# Mutating an antibody Fv against a Roadblock/LAMTOR2 domain protein

The target is a Roadblock/LAMTOR2 domain-containing protein from Bradymonadales.

Target sequence: MSALPVNLERRRKRSTQTITALTLQLEHIFEREHLRNFTLGDSRGLVIAQAGDSAESDILAAYAPLLCRSTEKGHRERILARMPQFVPGIESDAIHVKSFEVDGEPLFLTIVGQPGVYRHVGMYRAVTGVRRILGQIPPA

Starting Fv, numbered sequentially along each chain: VH: QVQLVQSGAEVKKPGASVKVSCKASGYTFTDYRMHWVRQAPGQGLEWMGYINPHSGTTKYNEKFKGKATMTSDTSASTAYMELSSLRSDDTAVYYCARSESLANLVLPYWGQGTTVTVSS VL: DIVMTQSPSTLSASVGDRVTITCKASQSVSDYLAWYQQKPGKAPKLLISDASTLQSGVPSRFSGSGSGTEFTLTISSLQPDDFATYFCQQSYSASATFGQGTKLEIK

All structures and binding outcomes here are computed predictions, and none has been checked by experiment.

## Step 1: Light-chain Y92W

Light-chain Y92 rests against target R82 and Q85, and its backbone hydrogen-bonds to R82. With Y92W, the predicted association seems to deteriorate, so the starting design remains the baseline.

Tryptophan keeps those contacts and reaches target A81, but heavy-chain L105 leaves target F86. The larger ring may fit only at a cost to nearby packing.

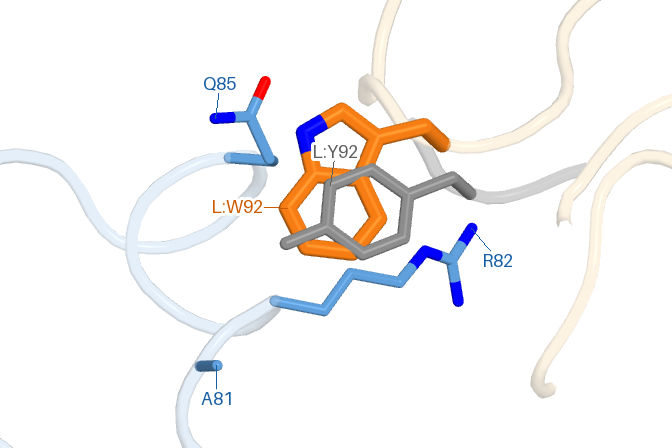
Light-chain Y92W beside target A81, R82 and Q85, with the old side chain gray, the new one orange and target residues blue. Each close-up shows one of several predicted models, with close polar atoms joined by dashes; the discussion ignores those that don't recur across predictions.

## Step 2: Heavy-chain R33V

Heavy-chain R33 only grazes target I59 and A62. When R33V enters the baseline, predicted binding improves, and the mutation is kept.

Valine makes no lasting target contact. Heavy-chain L102 moves from target G45 and L46 to D58 and I59, while heavy-chain A103 loses its backbone hydrogen bond to target Y63. Removing a long, charged side chain probably lets the neighboring loop settle against this partly hydrophobic helix.

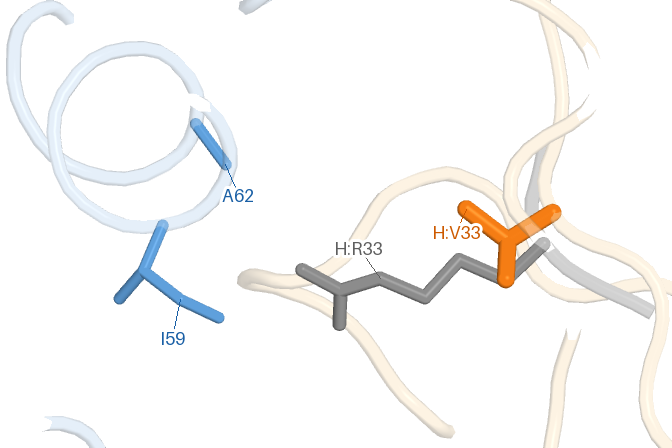
Heavy-chain R33V with target I59 and A62.

## Step 3: Heavy-chain N52F/light-chain A96I

Heavy-chain N52 hydrogen-bonds to target D58, while light-chain A96 has no stable target contact. Together, the mutations strengthen modelled binding, and both join the baseline.

F52 lies against target L46 and D58. Heavy-chain H54 gains packing with target V47, and heavy-chain T57 with target A55. The added packing plausibly outweighs the lost hydrogen bond, though I96, still without steady contact, could help indirectly.

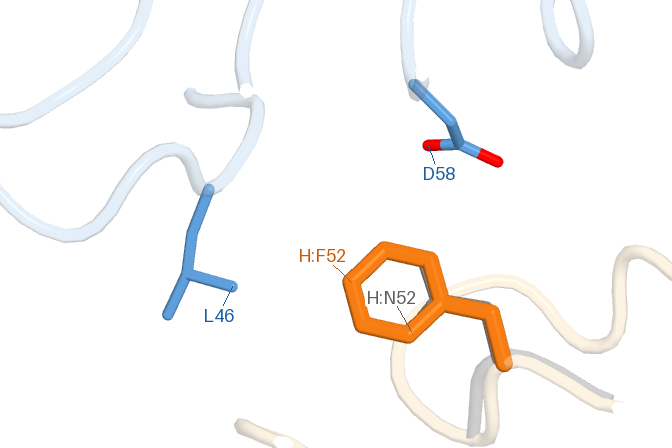
Heavy-chain N52F with target L46 and D58.

## Step 4: Heavy-chain T57W/light-chain Y92E

Heavy-chain T57 touches target A55 and hydrogen-bonds to D58, while light-chain Y92 engages target R82 and Q85. Carrying both mutations, the Fv is predicted to bind far worse than the baseline.

The pose shifts: W57 meets target F86, E92 only brushes R82, and heavy-chain F52 and H54 lose their packing on the target's L46–V47 loop. Either the bulk at 57 or the missing ring at 92 could be responsible.

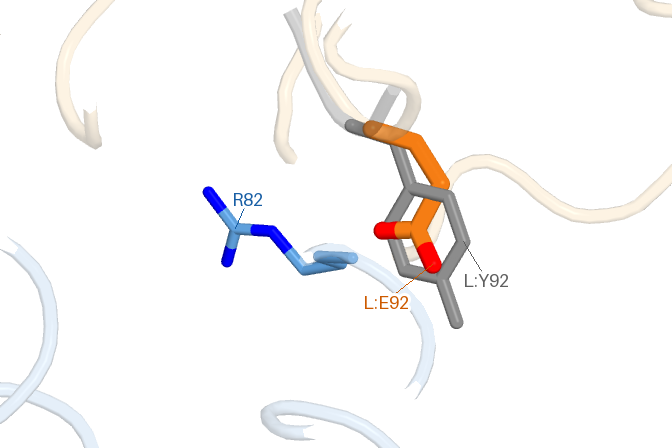
Light-chain Y92E near target R82, with the old binder laid onto the new pose.

## Step 5: Heavy-chain F52N/H54Y

Heavy-chain F52 contacts target L46 and D58, and heavy-chain H54 contacts target L46 and V47. The thing to know about this pair is that it weakens the computed interaction.

N52 scarcely reaches D58, and heavy-chain D31 loses contact with L46. Y54 preserves the histidine's packing and hydrogen-bonds to the V47 backbone. Losing the phenylalanine therefore looks the likelier cause, though this step cannot separate the two.

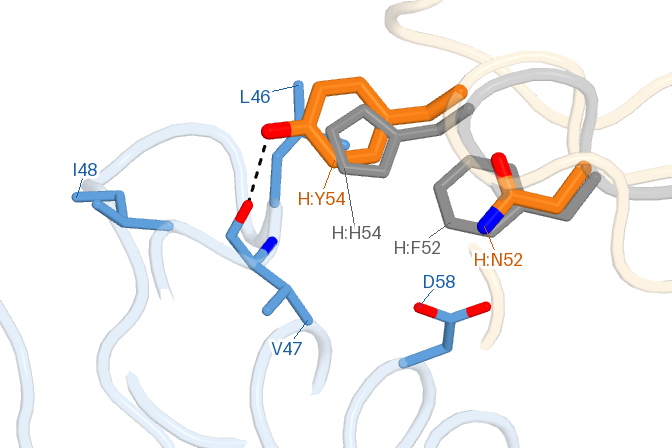
Heavy-chain F52N/H54Y with target L46, V47, I48 and D58.

## Step 6: Heavy-chain D31G/light-chain S91D

Heavy-chain D31 forms a salt bridge with target R44 and touches L46, while the backbone of light-chain S91 hydrogen-bonds to target R82. For this variant, we'd expect binding on par with the baseline, which stays unchanged.

G31 gives up the R44 bridge, and heavy-chain H54 loses packing with target V47. D91 keeps the backbone bond and adds a salt bridge to R82. The effects may cancel, or each may be small.

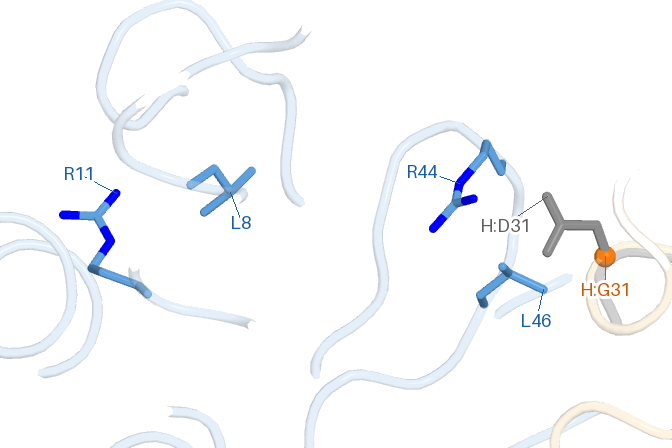
Heavy-chain D31G with target L8, R11, R44 and L46.

## Step 7: Light-chain S91Y/Y92D

Both light-chain residues hydrogen-bond to target R82 through their backbones, and Y92 also lies against R82 and Q85. With S91Y/Y92D, the modelled association appears to weaken.

Y91 finds no steady contact, and D92 trades the ring's packing for a salt bridge to R82. The pose shifts, bringing heavy-chain Y32 and E100 to target R44 while heavy-chain F52 and H54 leave target L46. The new charge pairs apparently fail to repay the lost packing.

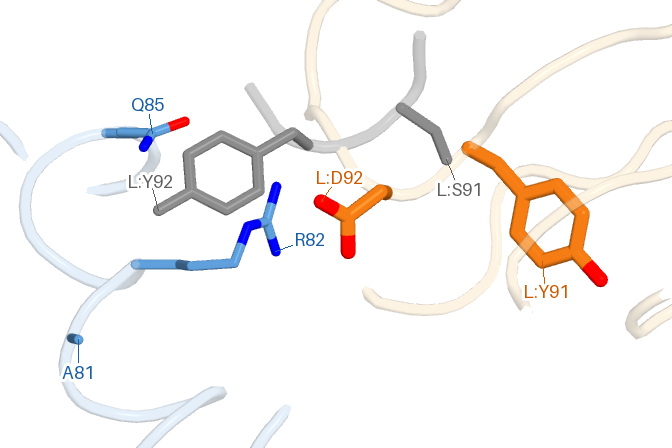
Light-chain S91Y/Y92D with target A81, R82 and Q85.

## Step 8: Heavy-chain L102H

Heavy-chain L102 sits against target D58 and I59. When L102H is introduced, predicted binding declines from the baseline.

Histidine touches the same residues, so the contacts alone don't explain the result. A polar, flat ring may simply suit I59 less well than leucine does.

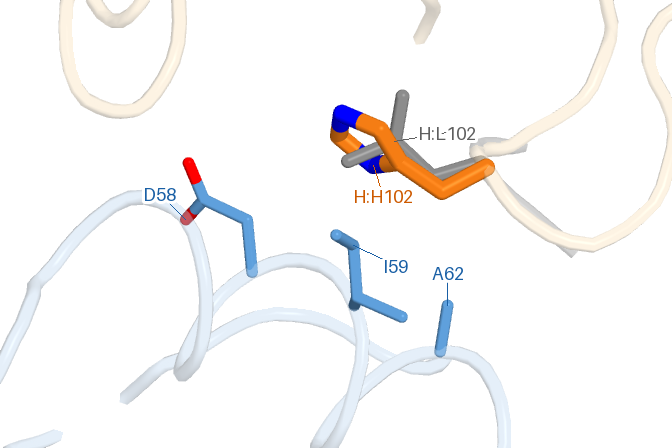
Heavy-chain L102H with target D58, I59 and A62.

## Step 9: Light-chain Y32Q

Light-chain Y32 leans on target R82. What Y32Q does to computed binding is weaken it, so the baseline stands.

Glutamine still contacts R82, leaving no obvious loss. One possibility is that arginine's flat, charged group prefers an aromatic face to a flexible amide.

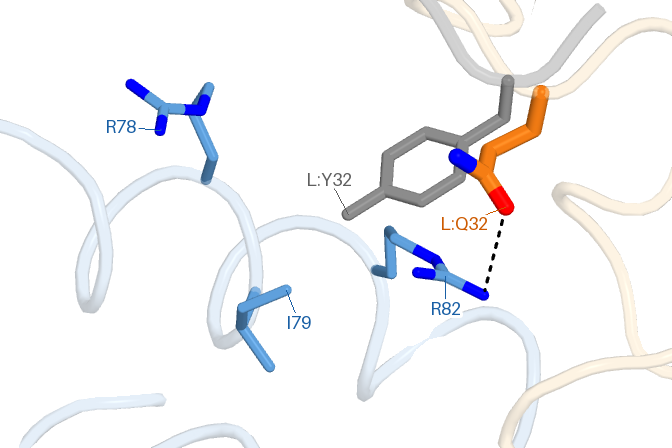
Light-chain Y32Q with target R78, I79 and R82.

## Step 10: Heavy-chain T57N

Heavy-chain T57 contacts target A55 and hydrogen-bonds to D58. Carrying T57N, the Fv is predicted to bind better and becomes the baseline.

Asparagine retains both interactions and adds a hydrogen bond to target S54, although heavy-chain H54 loses packing with target V47. The amide likely helps by serving two polar partners one helical turn apart.

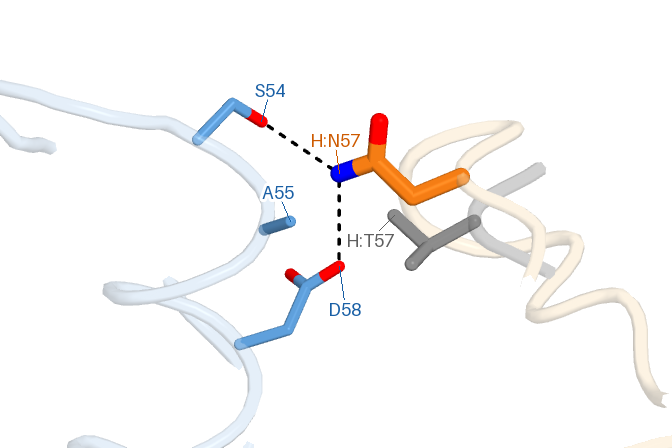
Heavy-chain T57N with target S54, A55 and D58.

## Step 11: Heavy-chain D31Y/N57Y

Heavy-chain D31 pairs with target R44 and touches L46, while heavy-chain N57 bonds to target S54 and D58. The thing to know here is that the mutations greatly weaken the predicted interaction.

Y31 rests on R44 and L46, and Y57 on target A55 and I59. The salt bridge and both hydrogen bonds disappear, as does a hydrogen bond from light-chain Y32 to target R82. Packing seems a poor substitute for this set of polar contacts.

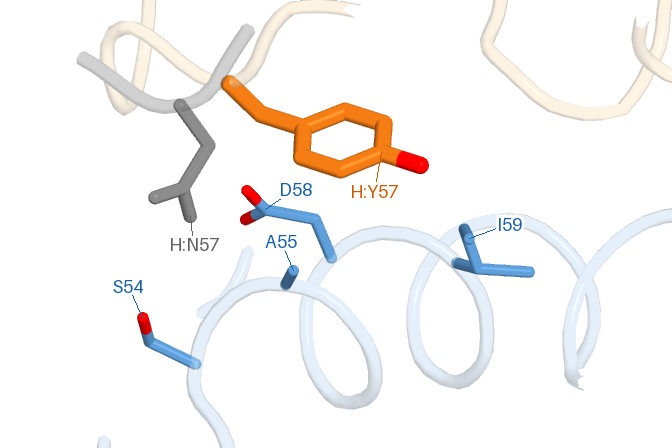
Heavy-chain N57Y with target S54, A55, D58 and I59.

## Step 12: Heavy-chain Y32Q/N57L

Heavy-chain Y32 only skims target R44, whereas heavy-chain N57 hydrogen-bonds to target S54 and D58. For this variant, we'd expect much weaker binding than the baseline's.

Q32 has no stable target contact, and L57 touches target A55 and D58 without hydrogen bonding. Light-chain Y32 again loses its bond to target R82. Losing the amide at 57 is the likeliest cause, as it is shared with step 11, but neither step isolates it.

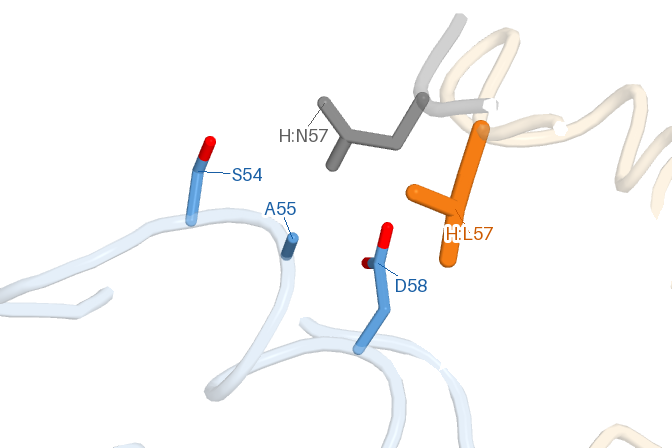
Heavy-chain N57L with target S54, A55 and D58.

## Step 13: Heavy-chain D31G

Heavy-chain D31, which bridges to target R44 and contacts L46, now changes alone. With D31G, the predicted association seems to hold, and the baseline keeps D31.

Glycine retains only a faint contact with L46, while heavy-chain A103 gains a backbone hydrogen bond to target R82. The R44 salt bridge probably contributes little, as is common for charge pairs exposed to water.

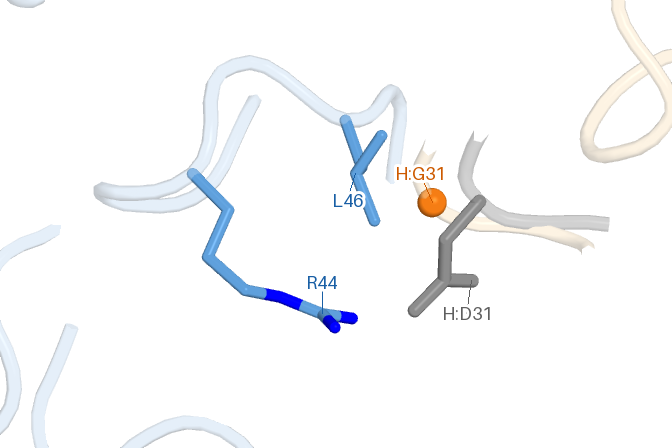
Heavy-chain D31G with target R44 and L46.

## Step 14: Heavy-chain H54Y

Heavy-chain H54 touches target L46 and hydrogen-bonds to the V47 backbone. When H54Y is introduced alone, modelled binding holds steady, and the mutation is not kept.

Tyrosine makes both contacts and adds packing against V47. Either polar ring seems adequate, which points to F52N as the liability in step 5, albeit on an earlier baseline.

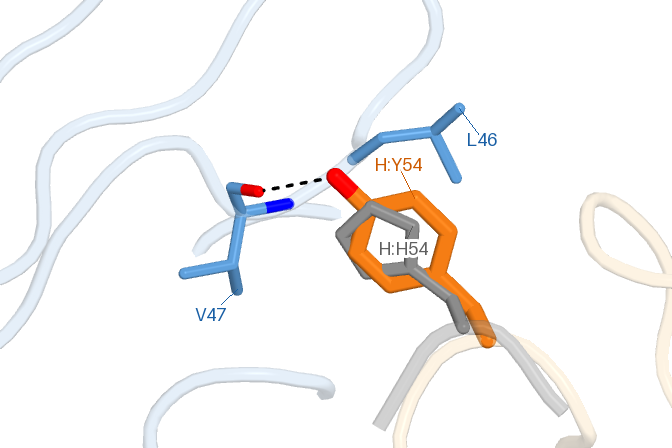
Heavy-chain H54Y with target L46 and V47.

## Step 15: Heavy-chain L107F

Heavy-chain L107 makes no persistent contact with the target. L107F leaves predicted binding about as it is, and the baseline stays.

Phenylalanine also makes none, though heavy-chain N57 gains packing with target S54. The position probably lies too far from the target for this swap to matter.

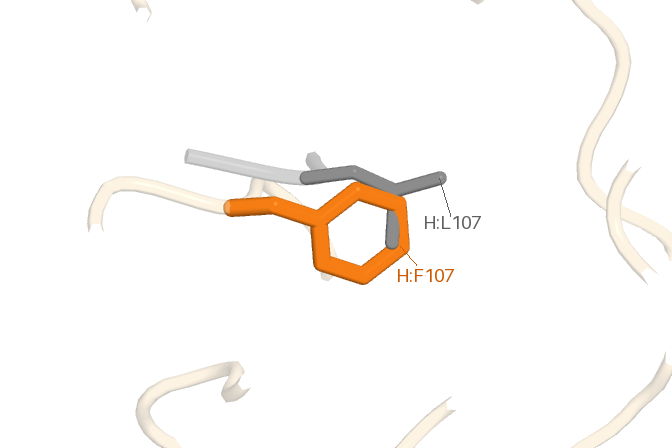
Heavy-chain L107F, with no target residue close enough to draw.

## What the target favors

The highest-ranked design comes from step 10 and carries heavy-chain R33V/N52F/T57N with light-chain A96I. It is predicted to bind far better than the start, and its interface is modelled with confidence.

Final sequence: VH: QVQLVQSGAEVKKPGASVKVSCKASGYTFTDYVMHWVRQAPGQGLEWMGYIFPHSGNTKYNEKFKGKATMTSDTSASTAYMELSSLRSDDTAVYYCARSESLANLVLPYWGQGTTVTVSS VL: DIVMTQSPSTLSASVGDRVTITCKASQSVSDYLAWYQQKPGKAPKLLISDASTLQSGVPSRFSGSGSGTEFTLTISSLQPDDFATYFCQQSYSASITFGQGTKLEIK

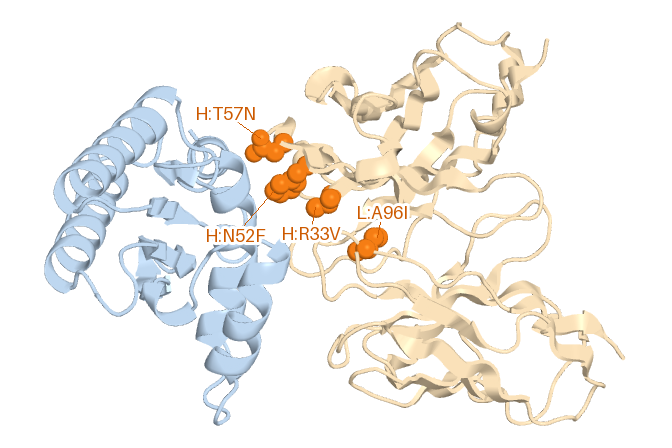
The final complex, with the target pale blue, the binder pale orange and side chains that differ from the start as orange spheres.

The predictions favor a heavy chain that covers both the target's L46–V47 loop and the helix around D58. That means phenylalanine at 52, histidine or tyrosine at 54, and small hydrogen-bonding residues at 55 and 57, with asparagine preferred to threonine at 57. Leucine is favored over histidine at 102, and valine over arginine at 33. Heavy-chain A103 and L105, never varied, extend the packing to target A62, Y63 and F86.

On the light chain, the predictions favor tyrosines at 32 and 92 around target R82, supported by backbone hydrogen bonds from 91 and 92. Light-chain A94 adds contact with target F86.

Bulky or nonpolar residues at heavy-chain 57 look best avoided, although each appears only alongside a second mutation. So do changes that pull heavy-chain F52 and H54 away from target L46. Salt bridges appear to offer little here: the one to target R44 is dispensable, and neither variant that adds one to R82 improves predicted binding.